# Reading a minibinder interface on a DUF2750 protein

The starting design is a helical minibinder of 72 residues that lays its second helix against a DUF2750 domain-containing protein from Gammaproteobacteria. All structures here are models, and every effect on binding is a prediction, not a measurement.

Target sequence: MRYEPYQDEYAAVPTMTDEELLEYFLYRILETDEIWGLKDGPIWQTRKIGGQTTLPVWPFKRFAEEAAVGEWQHCKPAADSMEYFIYRTLNKLAAQNAMIDIMPRTSGAGCLITPQRLLTILENTMHSGEYTLED

Starting binder sequence: SRPERVTAEMRSLADQLAGAEGLSKLEKLFLRIRANRALDKFERNPPRFSDEGKRAARDLQDALARVHRANQ

The middle of the binding face is hydrophobic. Binder L26 rests on target E20 and E23, and binder L29 on target D8, E9, A12 and Y24. Binder F30 covers target E23, Y24 and Y27, while binder I33 fits among target Y6, E9, Y27 and R28.

Around this core, positive side chains meet an acidic surface. Binder K25, R32, R37 and K41 form salt bridges with target E20, D8, E31 and E134, respectively, and K25 also hydrogen-bonds to target T15. Binder N36 and D40 lie against target Y6, with D40 adding a hydrogen bond.

## Trial 1: E27A

The substitution E27A is predicted to improve binding, and the variant becomes the incumbent, the design on which further changes are made. Neither glutamate nor alanine at this helix 2 position keeps a contact with the target, although binder R37 now leans on target Y6. The benefit is presumably indirect: alanine favors a helix, and removing a negative charge may suit an acidic partner.

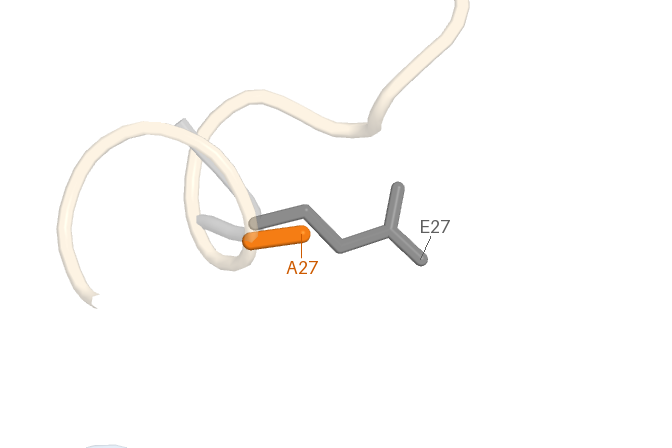
E27A, with the old side chain gray and the new one orange; target residues, blue in close-ups, are too distant to appear here. Here and below, any dashes link polar atoms that lie close in one sampled model; the text goes by what most predictions agree on, which may be fewer bonds.

## Trial 2: G19E

With G19E, predicted affinity is essentially unchanged, so the incumbent stays. This helix 1 position has no lasting contact with the target as either residue. Binder R37 loses its packing against target Y6, which suggests that this contact matters little by itself.

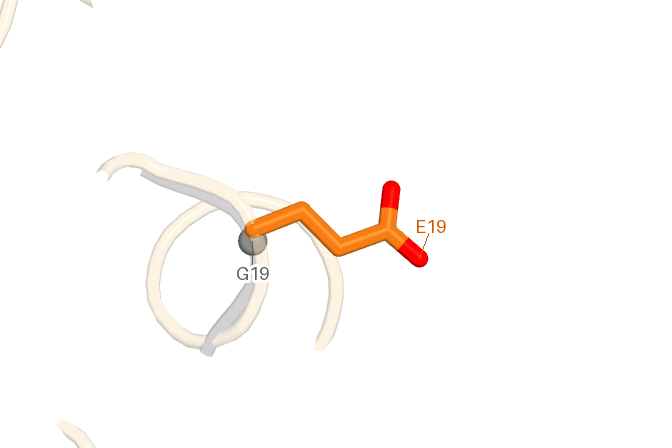
G19E, with no target residue near enough to draw.

## Trial 3: F30I and D40S

Together, F30I and D40S come out far behind in the prediction and are dropped. In the incumbent, binder F30 spans target E23, Y24 and Y27, and binder D40 hydrogen-bonds to target Y6. The variant cannot be placed reliably, so there are no new contacts to inspect. Weakening separate points along helix 2 could explain the loss, but the blame cannot be divided.

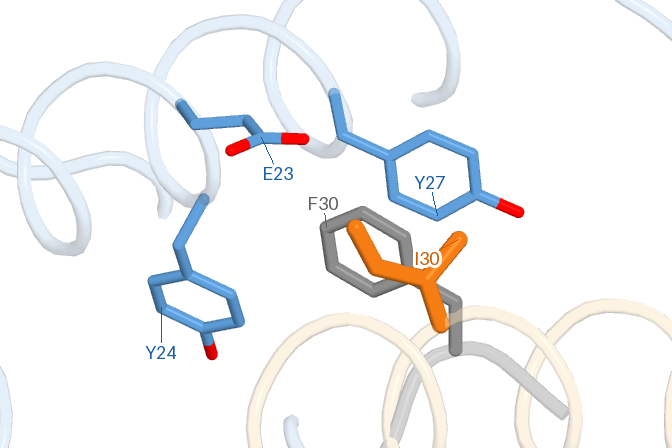
F30I with target E23, Y24 and Y27.

## Trial 4: F30R

On its own, F30R lowers predicted affinity, and the incumbent keeps phenylalanine. Arginine still lies against target Y27 but gives up target E23 and Y24, and binder R37 comes off target Y6. In this background, a flexible chain seems to cover the patch less well than a broad ring.

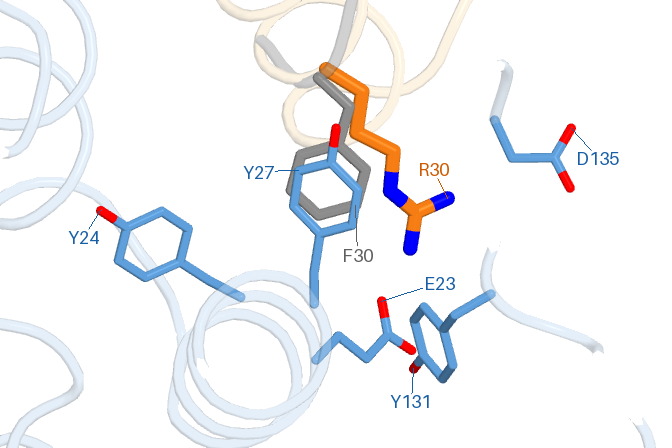
F30R with target E23, Y24, Y27, Y131 and D135.

## Trial 5: F30V

The modelled interface deteriorates sharply with F30V, which is discarded. Of the target residues under the ring, valine reaches only Y27. The binder also shifts, separating its L26 from target E20 and its R37 from target Y6. Valine is short and branches at the beta carbon, so it may both fill the space poorly and sit uneasily in a helix.

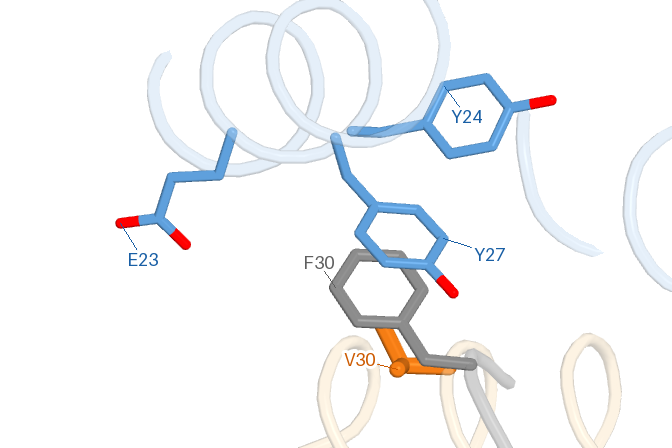
F30V beside target E23, Y24 and Y27.

## Trial 6: N36M and R37L

Combining N36M with R37L has a strongly negative predicted effect, and neither is kept. Before the change, binder N36 and R37 both touch target Y6, and R37 forms a salt bridge with target E31 despite the nearby positive charge of target R28. Afterwards, no dependable binding arrangement emerges. Leucine cannot replace that salt bridge, a plausible cause, though this trial does not isolate it.

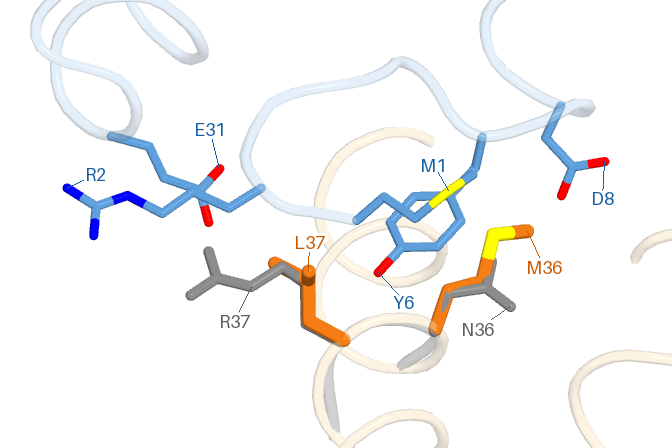
N36M and R37L laid onto the earlier design's pose, with target M1, R2, Y6, D8 and E31.

## Trial 7: H68R

H68R comes out ahead in the prediction and joins E27A in the incumbent. From helix 3, histidine only grazes target D8, whereas arginine forms a salt bridge with it. Binder N36 also gains a hydrogen bond to the same aspartate. The longer reach and dependable positive charge probably let helix 3 support an interface otherwise built mainly on helix 2.

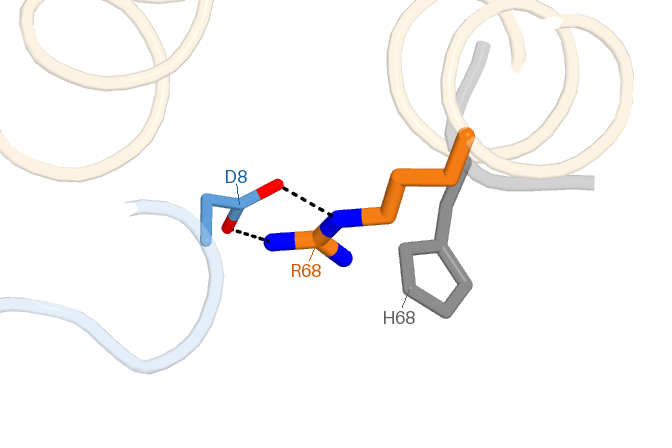
H68R with target D8.

## Trial 8: S1D and L29K

The pair S1D and L29K is predicted to impair binding severely and is set aside. In the incumbent, binder S1, at the chain's start, hydrogen-bonds to target D135, and binder L29 nestles among target D8, E9, A12 and Y24. The variant's placement is too uncertain to interpret. Burying a lysine may be costly even with acids nearby, and the new aspartate may repel target D135; either could contribute.

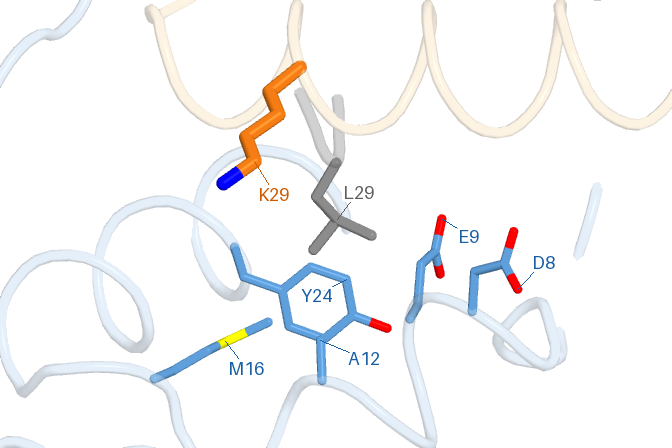
L29K with target D8, E9, A12, M16 and Y24.

## Trial 9: P47A

P47A leaves the prediction about level and is not adopted. The position lies in a binder loop, where neither proline nor alanine engages the target consistently. Any change in loop flexibility appears to matter little to the modelled interface.

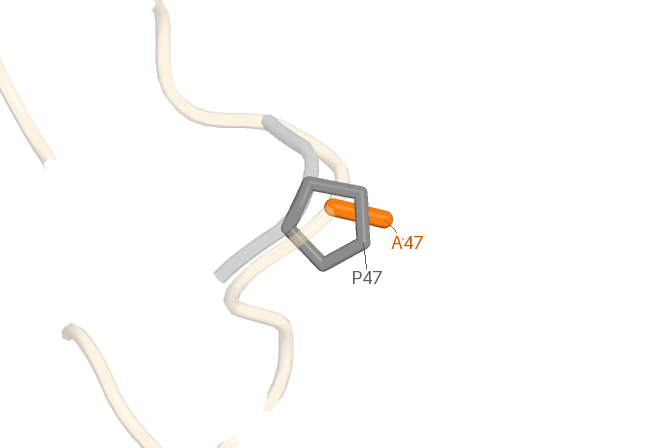
P47A, with no target residue within drawing distance.

## Trial 10: R37I

Predicted affinity is much lower with R37I, so arginine remains. In the incumbent it pairs with target E31 and touches target L133. The variant binds in a different pose in the model, with isoleucine against target E19, L22, E23, L26 and I121. These contacts belong to a rearranged complex and should not be read as additions to the old one. The E31 salt bridge may help fix where helix 2 lies.

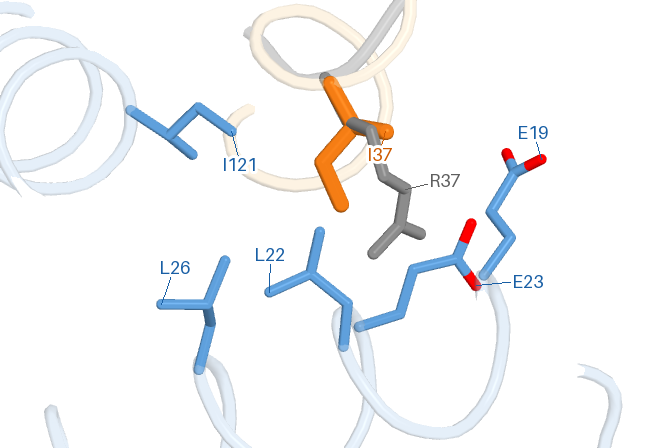
R37I, with the old binder laid onto the new pose, beside target E19, L22, E23, L26 and I121.

## Trial 11: N36S and R68K

For N36S with R68K, the predicted effect is negative, and the incumbent stands. Binder S36 still touches target Y6 but lacks asparagine's hydrogen bond to target D8. Binder K68 preserves the salt bridge to D8 and also rests against it. The cost could come from the missing hydrogen bond, serine's smaller size or lysine's different geometry, and the pairing leaves this open.

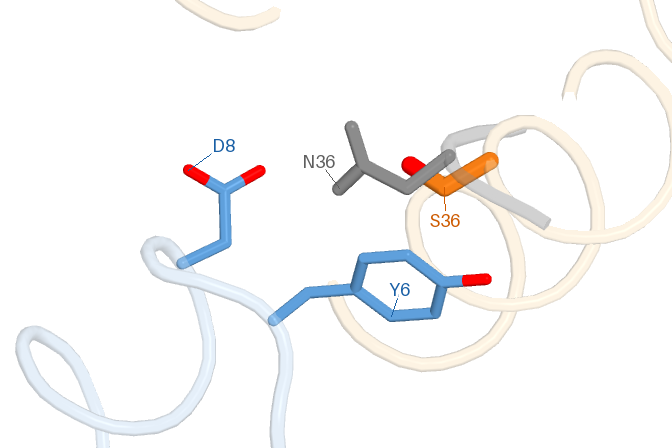
N36S with target Y6 and D8.

## Trial 12: K41R

K41R makes no appreciable difference to predicted binding, and lysine is retained. At this end of helix 2, lysine lies against target D135, while arginine only brushes it. The charge is conserved, and close contact with the target's terminal residue seems to count for little.

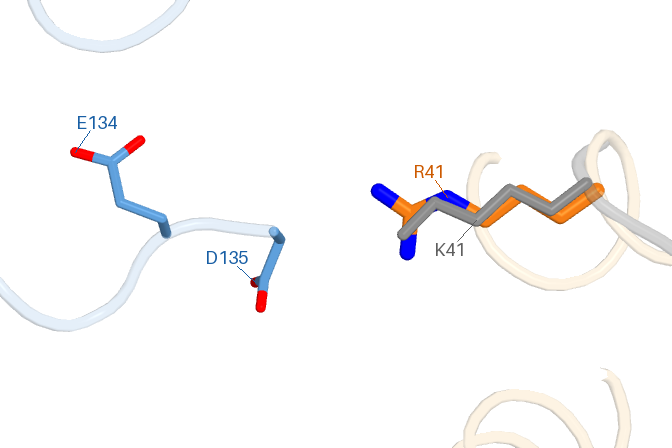
K41R near target E134 and D135.

## Trial 13: N36M

Taken alone, N36M is roughly neutral in the prediction and is not carried forward. Methionine keeps the contact with target Y6 and replaces the hydrogen bond to target D8 with packing. Binder R37 regains target Y6, while binder R32 loses its packing on D8. These exchanges may balance. The result also points toward R37L as the problem in trial 6, although that background lacks H68R.

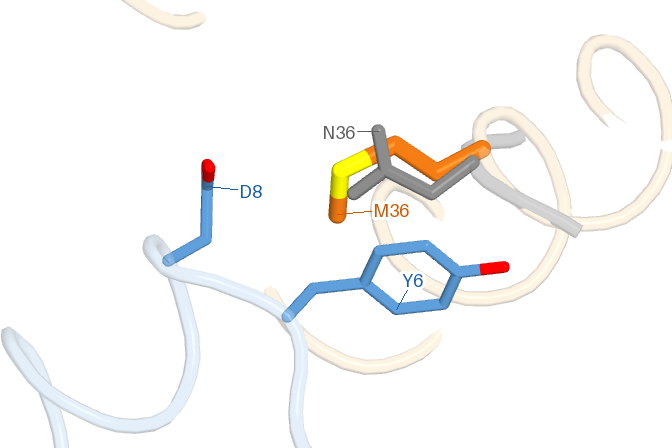
N36M beside target Y6 and D8.

## Trial 14: F30D

Predicted affinity holds about steady with F30D, leaving the incumbent in place. Aspartate gives up target E23 and Y24 but both touches and hydrogen-bonds to target Y27. Binder K25 gains packing on target E20, and binder I33 loses Y27.

An aromatic ring is therefore not essential at binder position 30. The hydrogen bond may compensate for lost coverage, or H68R, absent from the earlier trials at this position, may make the interface more tolerant.

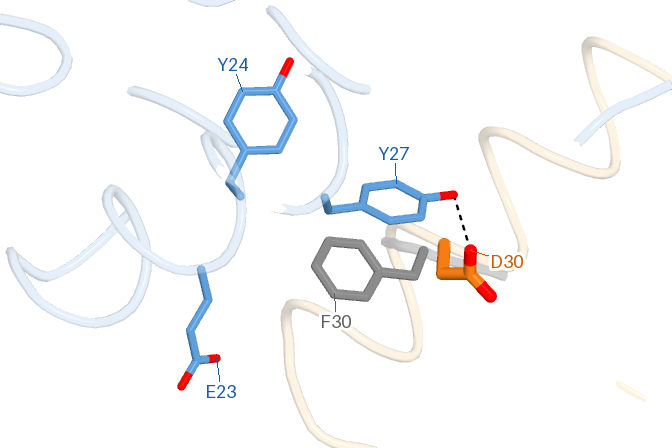
F30D with target E23, Y24 and Y27.

## Trial 15: I33M

I33M falls far behind in the prediction and is rejected. Binder I33 occupies the center of the site, between target Y6, E9, Y27 and R28, and with methionine the model finds no trustworthy pose. Since both residues are hydrophobic, shape is the likely issue: the compact, branched isoleucine may fit where a longer, flexible chain cannot.

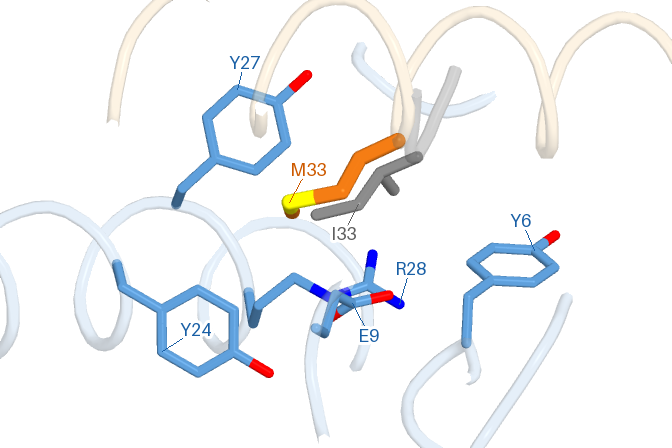
I33M among target Y6, E9, Y24, Y27 and R28.

## Trial 16: R37V

R37V brings a large drop in predicted affinity and is not kept. Valine cannot reproduce arginine's salt bridge to target E31, and the binder has no well-defined placement. Every variant with an aliphatic residue here has fared very poorly, suggesting that the long, charged side chain is worth any repulsion from target R28.

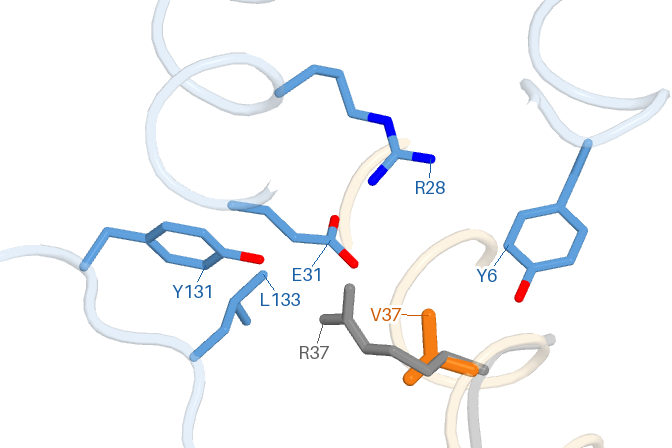
R37V laid onto the earlier design's pose, with target Y6, R28, E31, Y131 and L133.

## Trial 17: F30R and R32V

With F30R and R32V together, the modelled interface improves, and both enter the incumbent. Binder R30 retains only target Y27 from phenylalanine's contacts. Binder V32 still rests on target D8 but loses the salt bridge, while binder K25 gains packing against target E20.

These contacts do not readily explain the gain. One possibility is that binder R68 already satisfies target D8, making R32 redundant. F30R alone is unfavorable in trial 4, but that design lacks H68R, and R32V is never tried alone, so neither substitution can take the credit.

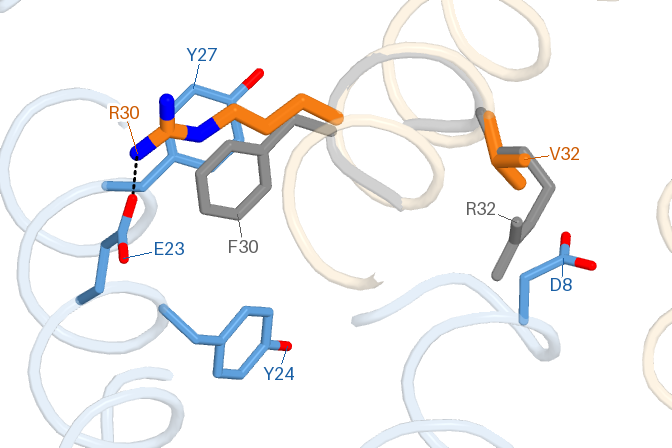
F30R and R32V with target D8, E23, Y24 and Y27.

## Trial 18: K41N

The predicted effect of K41N is negligible, and the incumbent is unchanged. In this background, neither lysine nor asparagine maintains a target contact. Along with K41R, this suggests that binder position 41 is peripheral, despite its salt bridge in the starting model.

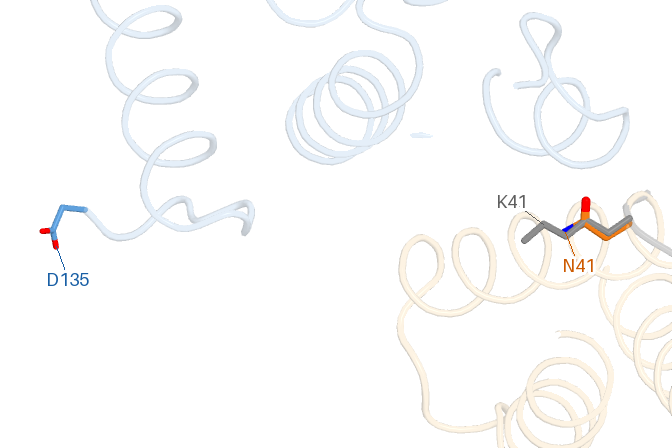
K41N with target D135.

## The final design

The best design is the one from trial 17, carrying E27A, F30R, R32V and H68R. It comes out far ahead of the start in the prediction, and its interface is modelled with confidence.

Final binder sequence: SRPERVTAEMRSLADQLAGAEGLSKLAKLRLVIRANRALDKFERNPPRFSDEGKRAARDLQDALARVRRANQ

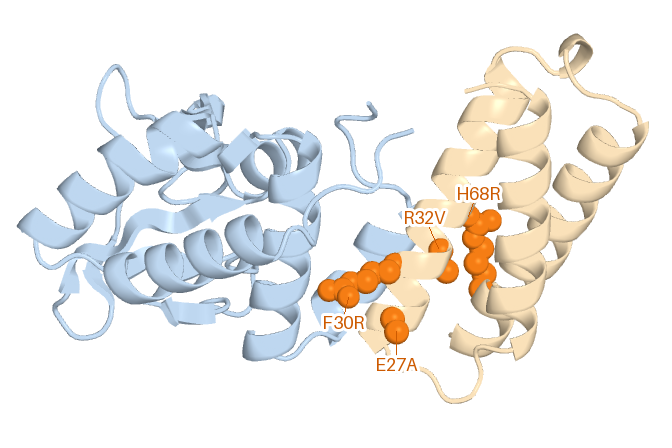
The whole final complex, with the target pale blue, the binder pale orange and the side chains that differ from the start as orange spheres.

## What this target wants from a binder

The predictions favor a helix with a closely fitted hydrophobic center. Binder L26, L29 and I33 cover the surface around target Y6, Y24 and Y27. Isoleucine is best preserved at 33, where even methionine is strongly disfavored. Lysine at 29 looks risky, although it is only tried alongside another substitution.

Around that center, the models favor long, positive side chains that reach particular acids: binder R37 for target E31, and binder R68 for target D8. Aliphatic replacements at 37 are to be avoided. Binder K25 holds target T15 and E20, and binder D40 holds target Y6, but K25, like L26, is never varied, and D40 is never varied alone. At binder position 36, asparagine and methionine both reach target Y6 and D8 and serve about equally.

Binder position 30 depends on context. Phenylalanine works, aspartate matches it with R68 present, and arginine is favored alongside V32 and R68, whereas the variants with beta-branched residues at 30 fare very poorly. Away from the steady contacts, the predictions prefer alanine to glutamate at binder position 27 and are indifferent to the changes tried at 19, 41 and 47.